# Reading a Binder Interface on a Bacterial Ring-Cleaving Dioxygenase

## The target and its site

The target is an intradiol ring-cleavage dioxygenase from bacteria. Enzymes of this family use iron to open aromatic rings. The binder is a minibinder of 90 residues.

Target sequence: MRAWMLILFGLSLFGTPSLAQDYACPPTPEDEMGPFYRPGAAVRARVGSGYIVAGQVLSAGDCRPLAKARIEYWLTNEYGRYSHSHRGTIFSDGAGRYRFETNPPGHYTGRPPHIHLRISAPGHHTLVTQHYPKKGETRAEFDLVLRPSTPD

Starting design: MSREERVREQIVRRLMRQLREAARNEALARALAGRDPGGYLFRYLIRRYGGADAPTPAAAAARITEEHVRAVVDQLDLDDLLWQLEQLER

The predicted pose of the binder on its target:
Amino acid sequence: MRAWMLILFGLSLFGTPSLAQDYACPPTPEDEMGPFYRPGAAVRARVGSGYIVAGQVLSAGDCRPLAKARIEYWLTNEYGRYSHSHRGTIFSDGAGRYRFETNPPGHYTGRPPHIHLRISAPGHHTLVTQHYPKKGETRAEFDLVLRPSTPD
Amino acid sequence: MSREERVREQIVRRLMRQLREAARNEALARALAGRDPGGYLFRYLIRRYGGADAPTPAAAAARITEEHVRAVVDQLDLDDLLWQLEQLER
């Protein structure tokens, strides 16, 4: 007496999931800006030595590279304090790639080692995030996937 | 006392004055929190130490102590301290 199991498989109606959240690749998670962001950091790809952050800036909408995306970064110096000398601005290239070099960040604030980033590009929401270097590494690949300002 | 220590003390005094004034004036509290670029430190303090249950920015500002302010300000080198002091004087 179980003839009711015919083909309910086709009852996957045309319900629409949230179209506003359909990304081709997942946006980079947002994180706290903290209190020490300063606008107008000098354009430079090097503020220290020993740790490289590199990756690609992408649109979450189509997972394609974003050229000329503005990337601002800041971290503590070797004494665990924020200063103008450990802030910078760079721009992604024609393939959406970026690279900068810093000192290895430490555990100076009672937090894990971290580097702040703020990324902006036309047609996209500004991304504020943090990179957490892994112990013993001298470089990381860290893709920056921005959310389009319009759905899809 | 070093120049850095004097500037740090000046920032602590000015921030505490702003917080006390903001605690008594909701429009001022919102104005200080809304400043760009000068509002990030004020917004951080009230978010971090003002309590998740504070109903307004002024109520949050009333909860901020000098110890809270020092914990944040002690993370800055002199040039960032001077930049913060400039923002506080505007």
């Amino acid at each position: 007496m179980r003839a009711w199991m015919l083909i309910l498989f086709g009852l996957s109606l045309f319900g629409t999931p949230s179209l506003a959240q359909d990304y081709a690749c997942p946006p980079t998670p947002e994180d706290e800006m903290g209190p020490f962001y300063r606008p107008g950091a000098a354009v430079r790809a090097r503020v220290g030595s020993g740790y490289i952050v590199a990756g690609q800036v992408l649109s979450a909408g189509d997972c394609r590279p974003l050229a000329k995306a503005r990337i601002e970064y800041w971290l503590t110096n070797e004494y665990g304090r924020y200063s103008h000398s450990h802030r910078g601005t760079i721009f992604s290239d024609g393939a959406g790639r970026y690279r900068f070099e810093t000192n290895p960040p430490g555990h100076y604030t009672g937090r894990p080692p971290h580097i702040h980033l703020r990324i902006s590009a036309p047609g996209h929401h500004t991304l504020v995030t943090q990179h957490y270097p892994k112990k013993g590494e001298t470089r990381a690949e860290f893709d920056l996937v921005l959310r389009p300002s319009t759905p899809d | 006392m070093s120049r850095e220590e004097r500037v740090r003390e000046q920032i602590v005094r000015r921030l505490m004055r702003q917080l006390r004034e903001a605690a008594r004036n909701e429009a001022l509290a919102r104005a200080l929190a809304g400043r760009d670029p000068g509002g990030y430190l004020f917004r951080y303090l009230i978010r971090r130490y003002g309590g998740a249950d504070a109903p307004t920015p002024a109520a949050a500002a009333a909860r901020i102590t000098e110890e809270h302010v020092r914990a944040v300000v002690d993370q800055l080198d002199l040039d960032d301290l001077l930049w913060q002091l400039e923002q506080l004087e505007r």

Everything here, structures and outcomes alike, is computed by a structure prediction model; no experiment has tested it.

The site is mostly loop. One stretch runs from the target's E32 to P39, with P35, F36 and Y37 offering greasy and aromatic surface. A second runs from G80 to H84. Arginines R38, R81 and R87 add positive charge, while E32 is negative. The binder meets this surface with helices 3, 5 and 6 and the loops beside them.

Each variant below changes the current lead, which at first is the starting design.

## Helix 6, beside the target's R38

How does D79E with W83Y look for binding?

Prediction: Poor; binding deteriorates by a large margin, and the lead stays.

Binder D79 packs on the target's S83 and H84, and its side chain hydrogen-bonds to the backbone of H84. E79 keeps only faint contact there. Y83 still packs on R38 but loses P39, and binder D77 loses its salt bridge with R81. Perhaps the longer acid fits poorly in this spot.

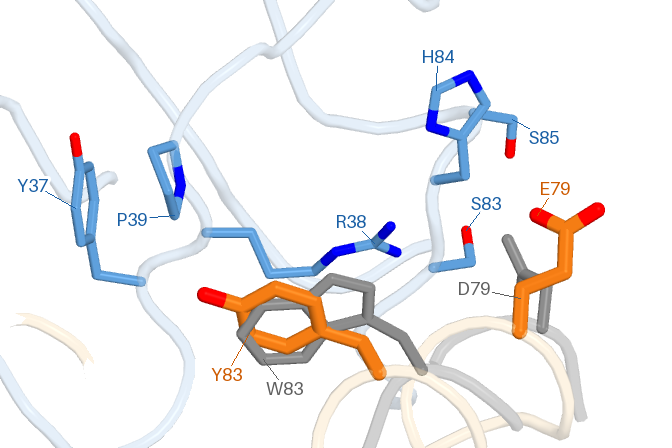
Close-up of D79E and W83Y, with the old side chains gray, the new ones orange and target residues including R38, P39, S83 and H84 blue. The close-ups each come from a single predicted structure, whose polar contacts are dashed; the discussion ignores those that don't recur across predictions.

How should the L41M, W83Y, E89R variant be ranked against the current lead?

Prediction: Above it. All three mutations carry forward.

On helix 3, L41 only grazes the target's P35, whereas M41 packs on P35 and F36. Y83 again keeps R38 and gives up P39, and residue 89 touches nothing steadily before or after. Methionine's long nonpolar chain plausibly suits the greasy patch, but the gain belongs to the three mutations together.

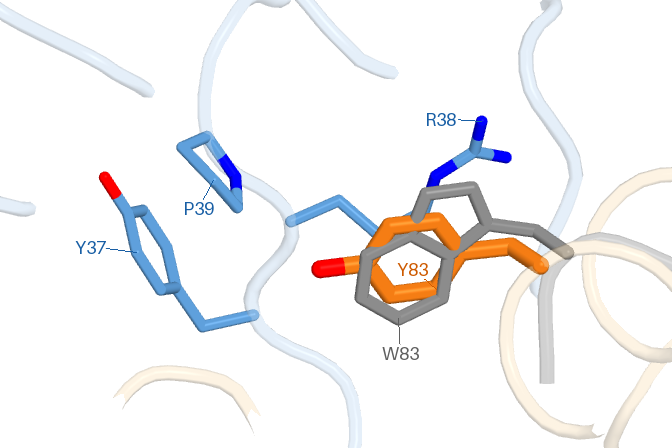
Close-up of W83Y near the target's Y37, R38 and P39.

## Helices 3 and 5, over the target's proline and aromatic patch

Does D74E with Q75I affect how the binder binds the target?

Prediction: It seems to; binding weakens, and the lead stays.

Both residues are on helix 5. I75 keeps Q75's packing on the target's F36 and its backbone hydrogen bond with Y82, and adds packing on Y82 and Y108. E74 gains a backbone hydrogen bond to R81. These contacts look richer, so they don't explain the loss.

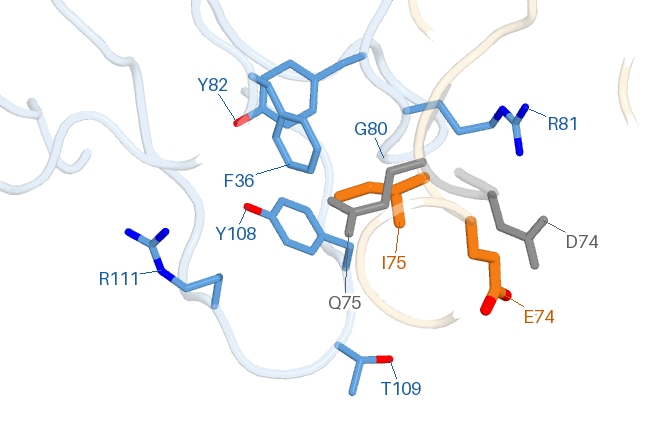
Close-up of Q75I and D74E near target residues including F36, R81, Y82 and Y108.

Is R35Y with Y83W expected to increase the binder's affinity for the target?

Prediction: No; a large decrease is expected, and the lead stays.

Residue 35, in a loop, has no steady target contact either way. W83 packs on the target's R38 and regains P39. Meanwhile binder P37 loses P39, M41 loses F36 and D80 loses its packing on Y82. Those losses fit the drop, though which mutation causes them is open.

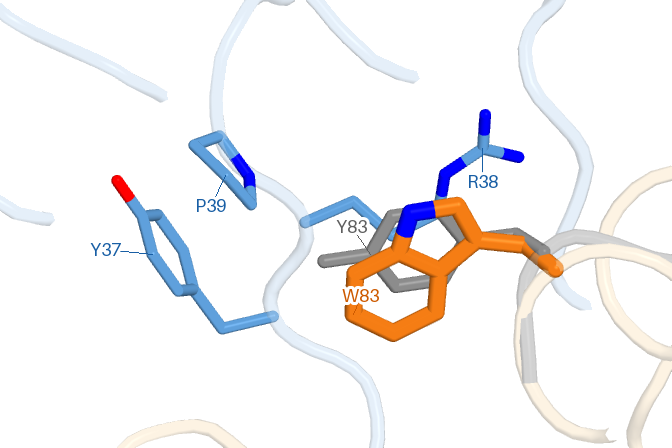
Close-up of Y83W near the target's Y37, R38 and P39.

How does Y40N with D74A look for binding?

Prediction: Poor; binding deteriorates sharply, and the lead stays.

On helix 3, Y40 packs on the target's M33, P35 and Y37, while N40 barely reaches P35. Residue 74 only brushes R81 before and after. A small polar side chain probably can't replace the broad aromatic ring, although D74A is not ruled out as a contributor.

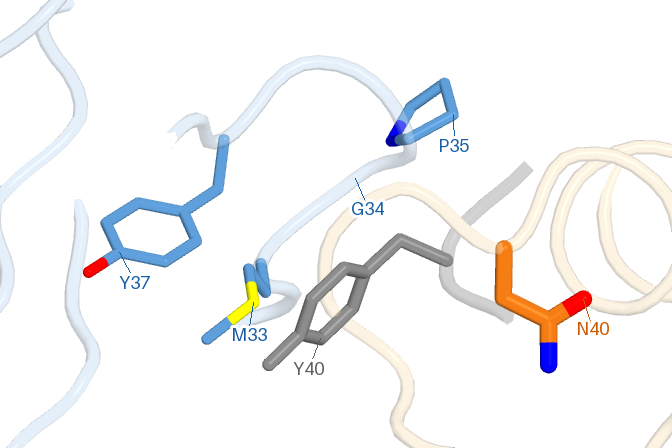
Close-up of Y40N near the target's M33, G34, P35 and Y37.

How should the Y44N, Q75L variant be ranked against the current lead?

Prediction: Below it. The lead stays.

Y44, also on helix 3, packs on the target's G34 and P35; N44 keeps only P35. L75 retains Q75's packing on F36 and its backbone hydrogen bond with Y82. Asparagine likely covers proline less well than tyrosine does, but the mutations aren't separated.

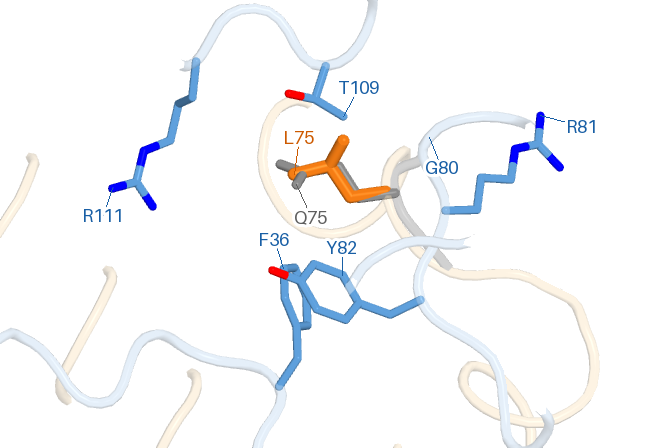
Close-up of Q75L near target residues including F36, R81 and Y82.

## The acidic stretch from loop to helix 6

Does L76V with D77N affect how the binder binds the target?

Prediction: It seems to; binding weakens greatly, and the lead stays.

These neighbors sit in the loop before helix 6. V76 still packs on the target's F36. At position 77, asparagine packs on R81 and S83 and keeps the backbone hydrogen bond with Y82. The listed contacts barely suffer, so a tentative reason is the missing negative charge beside R81.

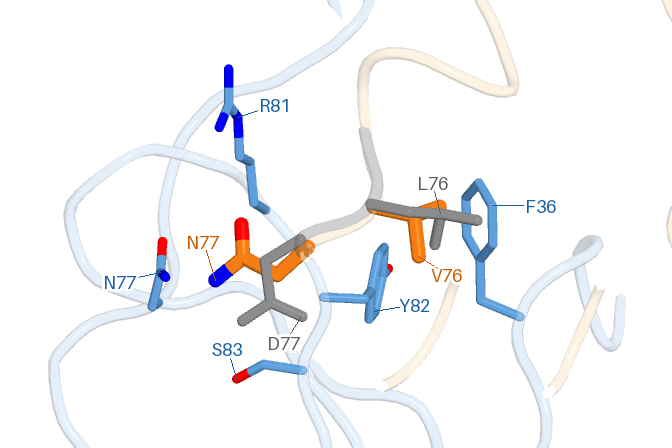
Close-up of D77N and L76V near target residues including F36, R81, Y82 and S83.

Is D80E with Y83F expected to increase the binder's affinity for the target?

Prediction: No; a large decrease is expected, and the lead stays.

E80 preserves D80's salt bridges with the target's R38 and R87, and F83 still packs on R38. Elsewhere, binder D79 loses its salt bridge with R38 and Y40 loses P35. Charge at position 80 survives, so its loss can't be the reason; the weakened neighbors may be part of it.

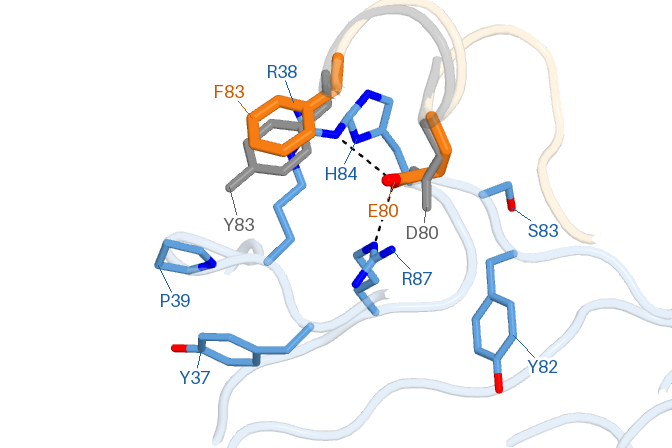
Close-up of D80E and Y83F near target residues including R38, Y82, S83 and R87.

How does D80S with Y83F look for binding?

Prediction: Poor; binding deteriorates by a large margin, and the lead stays.

S80 loses both salt bridges, leaving one hydrogen bond to the target's R87. F83 still packs on R38. Binder R43 gains a salt bridge with E32, but Y40 loses P35 and Y37. Uncharged serine probably answers the two arginines poorly, with Y83F as a possible second cause.

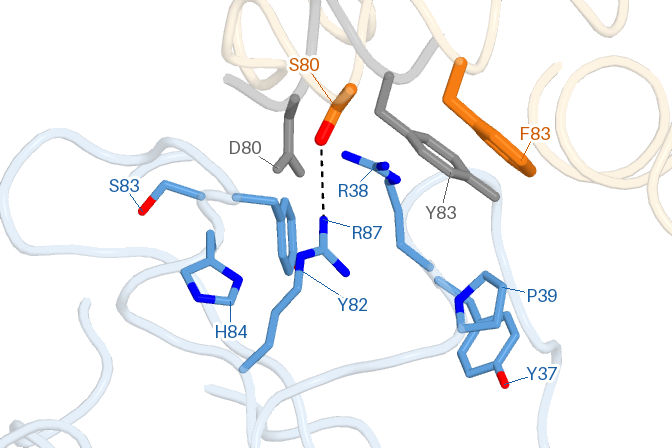
Close-up of D80S and Y83F near target residues including R38, Y82, S83 and R87.

## Helix 3 and the far end of helix 6

How should the R48H, Q84F variant be ranked against the current lead?

Prediction: Above it. Both mutations carry forward.

On helix 3, R48 has no steady contact, while H48 hydrogen-bonds to and packs on the target's E32. On helix 6, Q84 barely touches P35, while F84 packs on F36 and R38. An aromatic ring plausibly suits that surface better than a polar chain, but the credit is shared.

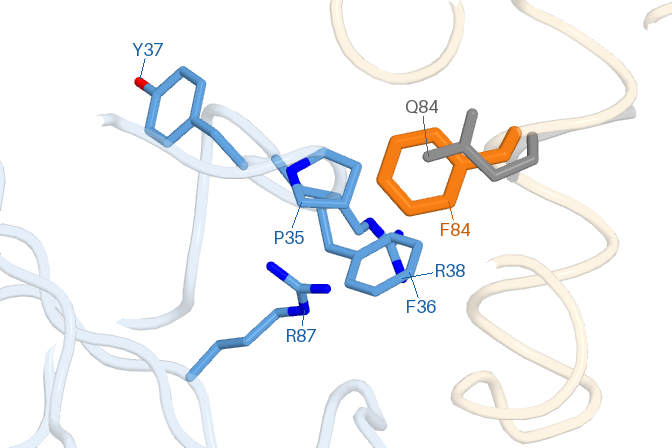
Close-up of Q84F near target residues including P35, F36 and R38.

Does L76F with Y83W affect how the binder binds the target?

Prediction: It seems to; binding weakens greatly, and the lead stays.

F76 still packs on the target's F36, and W83 adds P39 to R38. Around them, binder Y40 loses P35, M41 loses F36 and D79 loses H84. The added bulk may disturb these neighbors, though neither mutation is isolated.

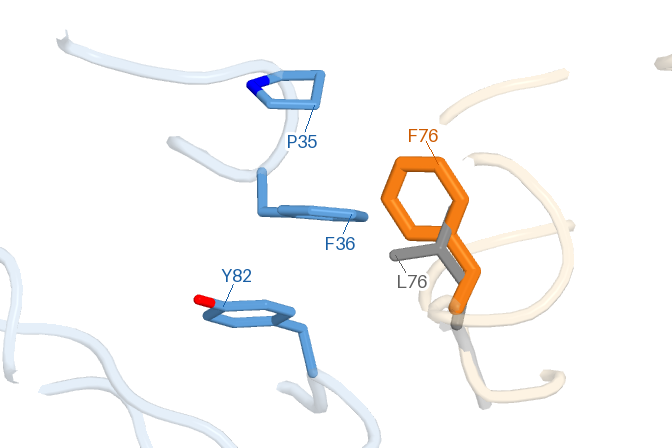
Close-up of L76F near the target's P35, F36 and Y82.

Is Q75R with D80L and F84P expected to increase the binder's affinity for the target?

Prediction: No; a large decrease is expected, and the lead stays.

R75 keeps Q75's contacts. L80 packs on the target's Y82, S83 and R87 but has no salt bridge to R38 or R87. P84 keeps R38 and loses F36. The lost negative charge is a likely factor among three mutations.

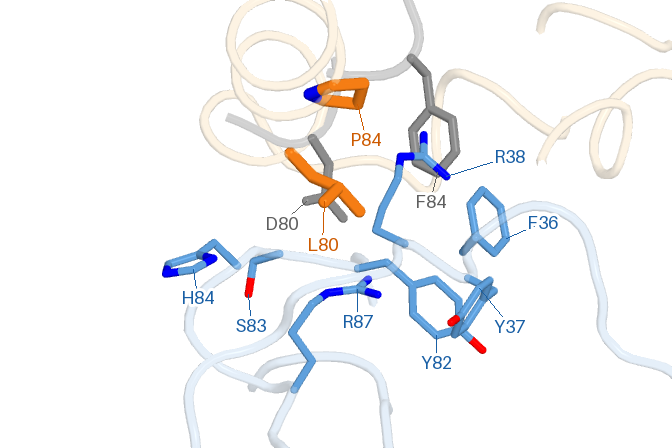
Close-up of D80L and F84P near target residues including F36, R38, Y82 and R87.

## Charged and greasy contacts side by side

How does D77N with D80S look for binding?

Prediction: Poor; binding deteriorates sharply, and the lead stays.

N77 retains packing on the target's R81 and S83 and the backbone hydrogen bond with Y82, but loses D77's salt bridge with R81. S80 swaps its salt bridges with R38 and R87 for a side-chain hydrogen bond to the backbone of Y82. Removing two negative charges near three arginines probably costs binding.

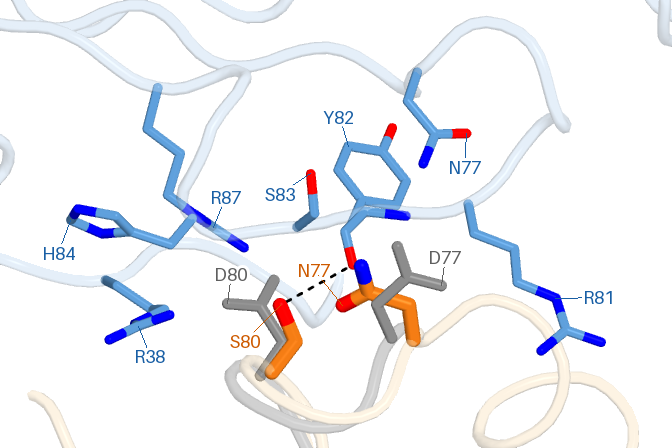
Close-up of D80S and D77N near target residues including R38, R81, Y82 and R87.

How should the Y44F, D77I variant be ranked against the current lead?

Prediction: Far below it. The lead stays.

F44 packs on the target's G34 and P35 just as Y44 does. I77 holds its packing on R81 and S83 and the backbone hydrogen bond with Y82, but has no charge to pair with R81. That absence is the likelier reason, though Y44F isn't cleared.

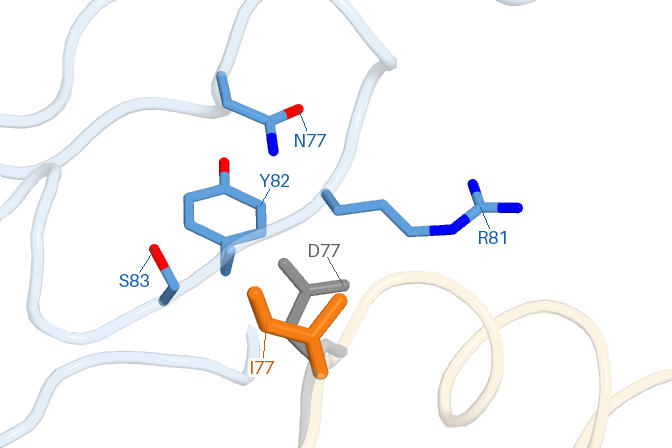
Close-up of D77I near target residues including R81, Y82 and S83.

Does M41R with D80H affect how the binder binds the target?

Prediction: It seems to; binding weakens greatly, and the lead stays.

M41 packs on the target's F36, and D80 pairs with R38 and R87. With both replaced, the model finds no placement it trusts, so new contacts can't be read. Trading an acid for histidine beside two arginines is plausibly unfavorable, as is putting a charge against F36.

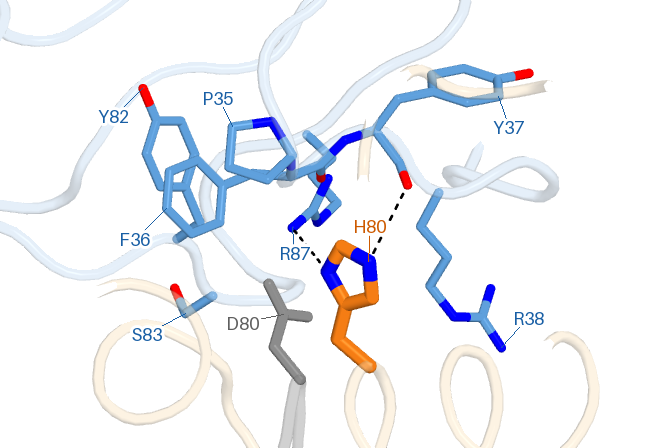
Close-up of D80H near target residues including F36, R38, Y82 and R87.

Is Y83W with F84Q expected to increase the binder's affinity for the target?

Prediction: No; almost no change is expected, and the lead stays.

W83 adds the target's P39 to its packing on R38, and binder P37 regains P39. Q84 gives up F36 and R38 and barely touches P35. The aromatic surface gained at one position may offset what is lost at the next.

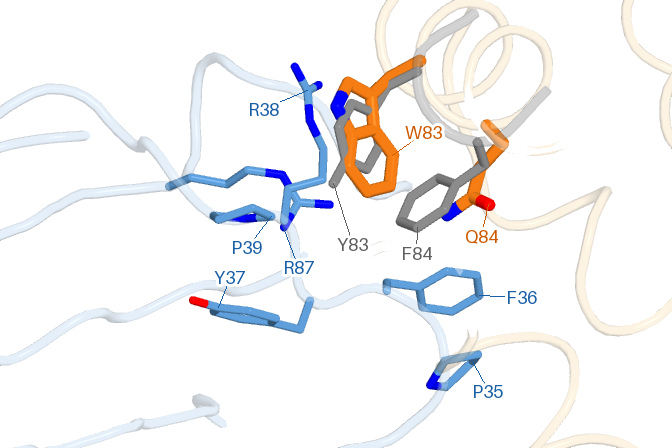
Close-up of Y83W and F84Q near target residues including P35, F36, R38 and P39.

How does L76D with D79Q look for binding?

Prediction: Poor; binding deteriorates by a large margin, and the lead stays.

L76 packs on the target's F36; D79 packs on H84 and forms a salt bridge with R38. The variant again has no trustworthy placement. A charged side chain likely suits F36 badly, and glutamine can't supply D79's charge, but the two effects can't be separated.

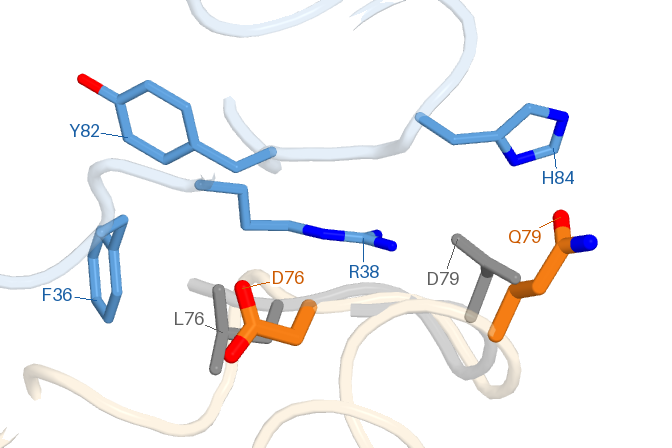
Close-up of L76D and D79Q, laid onto the earlier design's pose, near the target's F36, R38, Y82 and H84.

## Positions outside the contact surface

How should the D36R, H68A variant be ranked against the current lead?

Prediction: Above it. Both mutations carry forward.

Residue 36 is in a loop and residue 68 on helix 5; neither has steady target contact before or after. Binder P37, next to the first, regains its packing on the target's P39. That is a small change, and the contacts don't fully explain the gain.

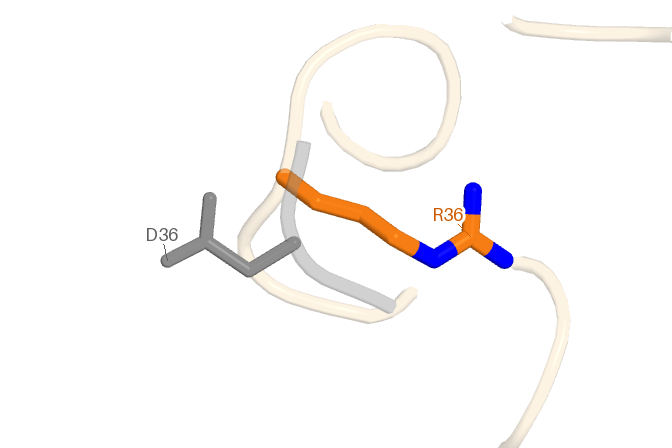
Close-up of D36R, with no target residue close enough to be drawn.

This last variant is the overall best, predicted to bind far better than the starting design.

Final design: MSREERVREQIVRRLMRQLREAARNEALARALAGRRPGGYMFRYLIRHYGGADAPTPAAAAARITEEAVRAVVDQLDLDDLLYFLEQLRR

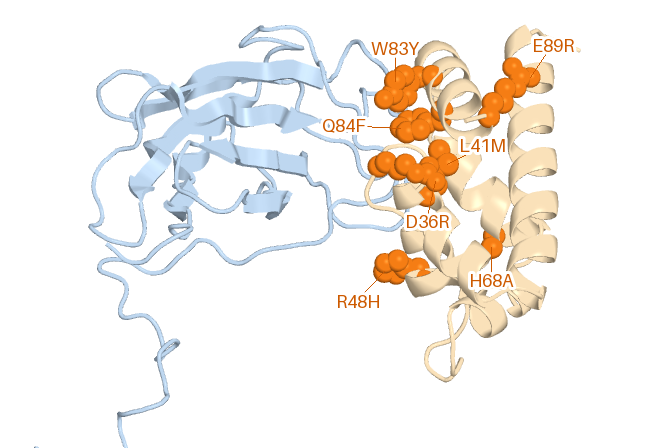
The whole final complex, with the target pale blue, the binder pale orange and side chains that differ from the start shown as orange spheres.

## What this target wants from a binder

The predictions favor acids facing the target's arginines. Keep aspartate at binder positions 77, 79 and 80: every replacement tried there falls far behind, always alongside another mutation. Charge isn't the whole story, since glutamate at 79 or 80 fares no better.

Against the target's M33, P35, F36 and Y37, they favor nonpolar and aromatic side chains: Y40, M41, Y44, V72 (never varied) and L76. Avoid a small polar residue at 40 or a charge at 41 or 76. Valine and phenylalanine at 76 also sit in much weaker variants, so leucine is the safer choice.

Q75 is best left alone, though its replacements were never tested singly. Position 83 is more forgiving: tyrosine appears in the best design, and tryptophan holds level in one pairing but not in others. F84 adds contact with F36 and R38, yet glutamine beside W83 is predicted to do about as well. H48 offers a polar partner for E32. Finally, residues that touch nothing can still accompany a predicted gain, even when the contacts don't show why.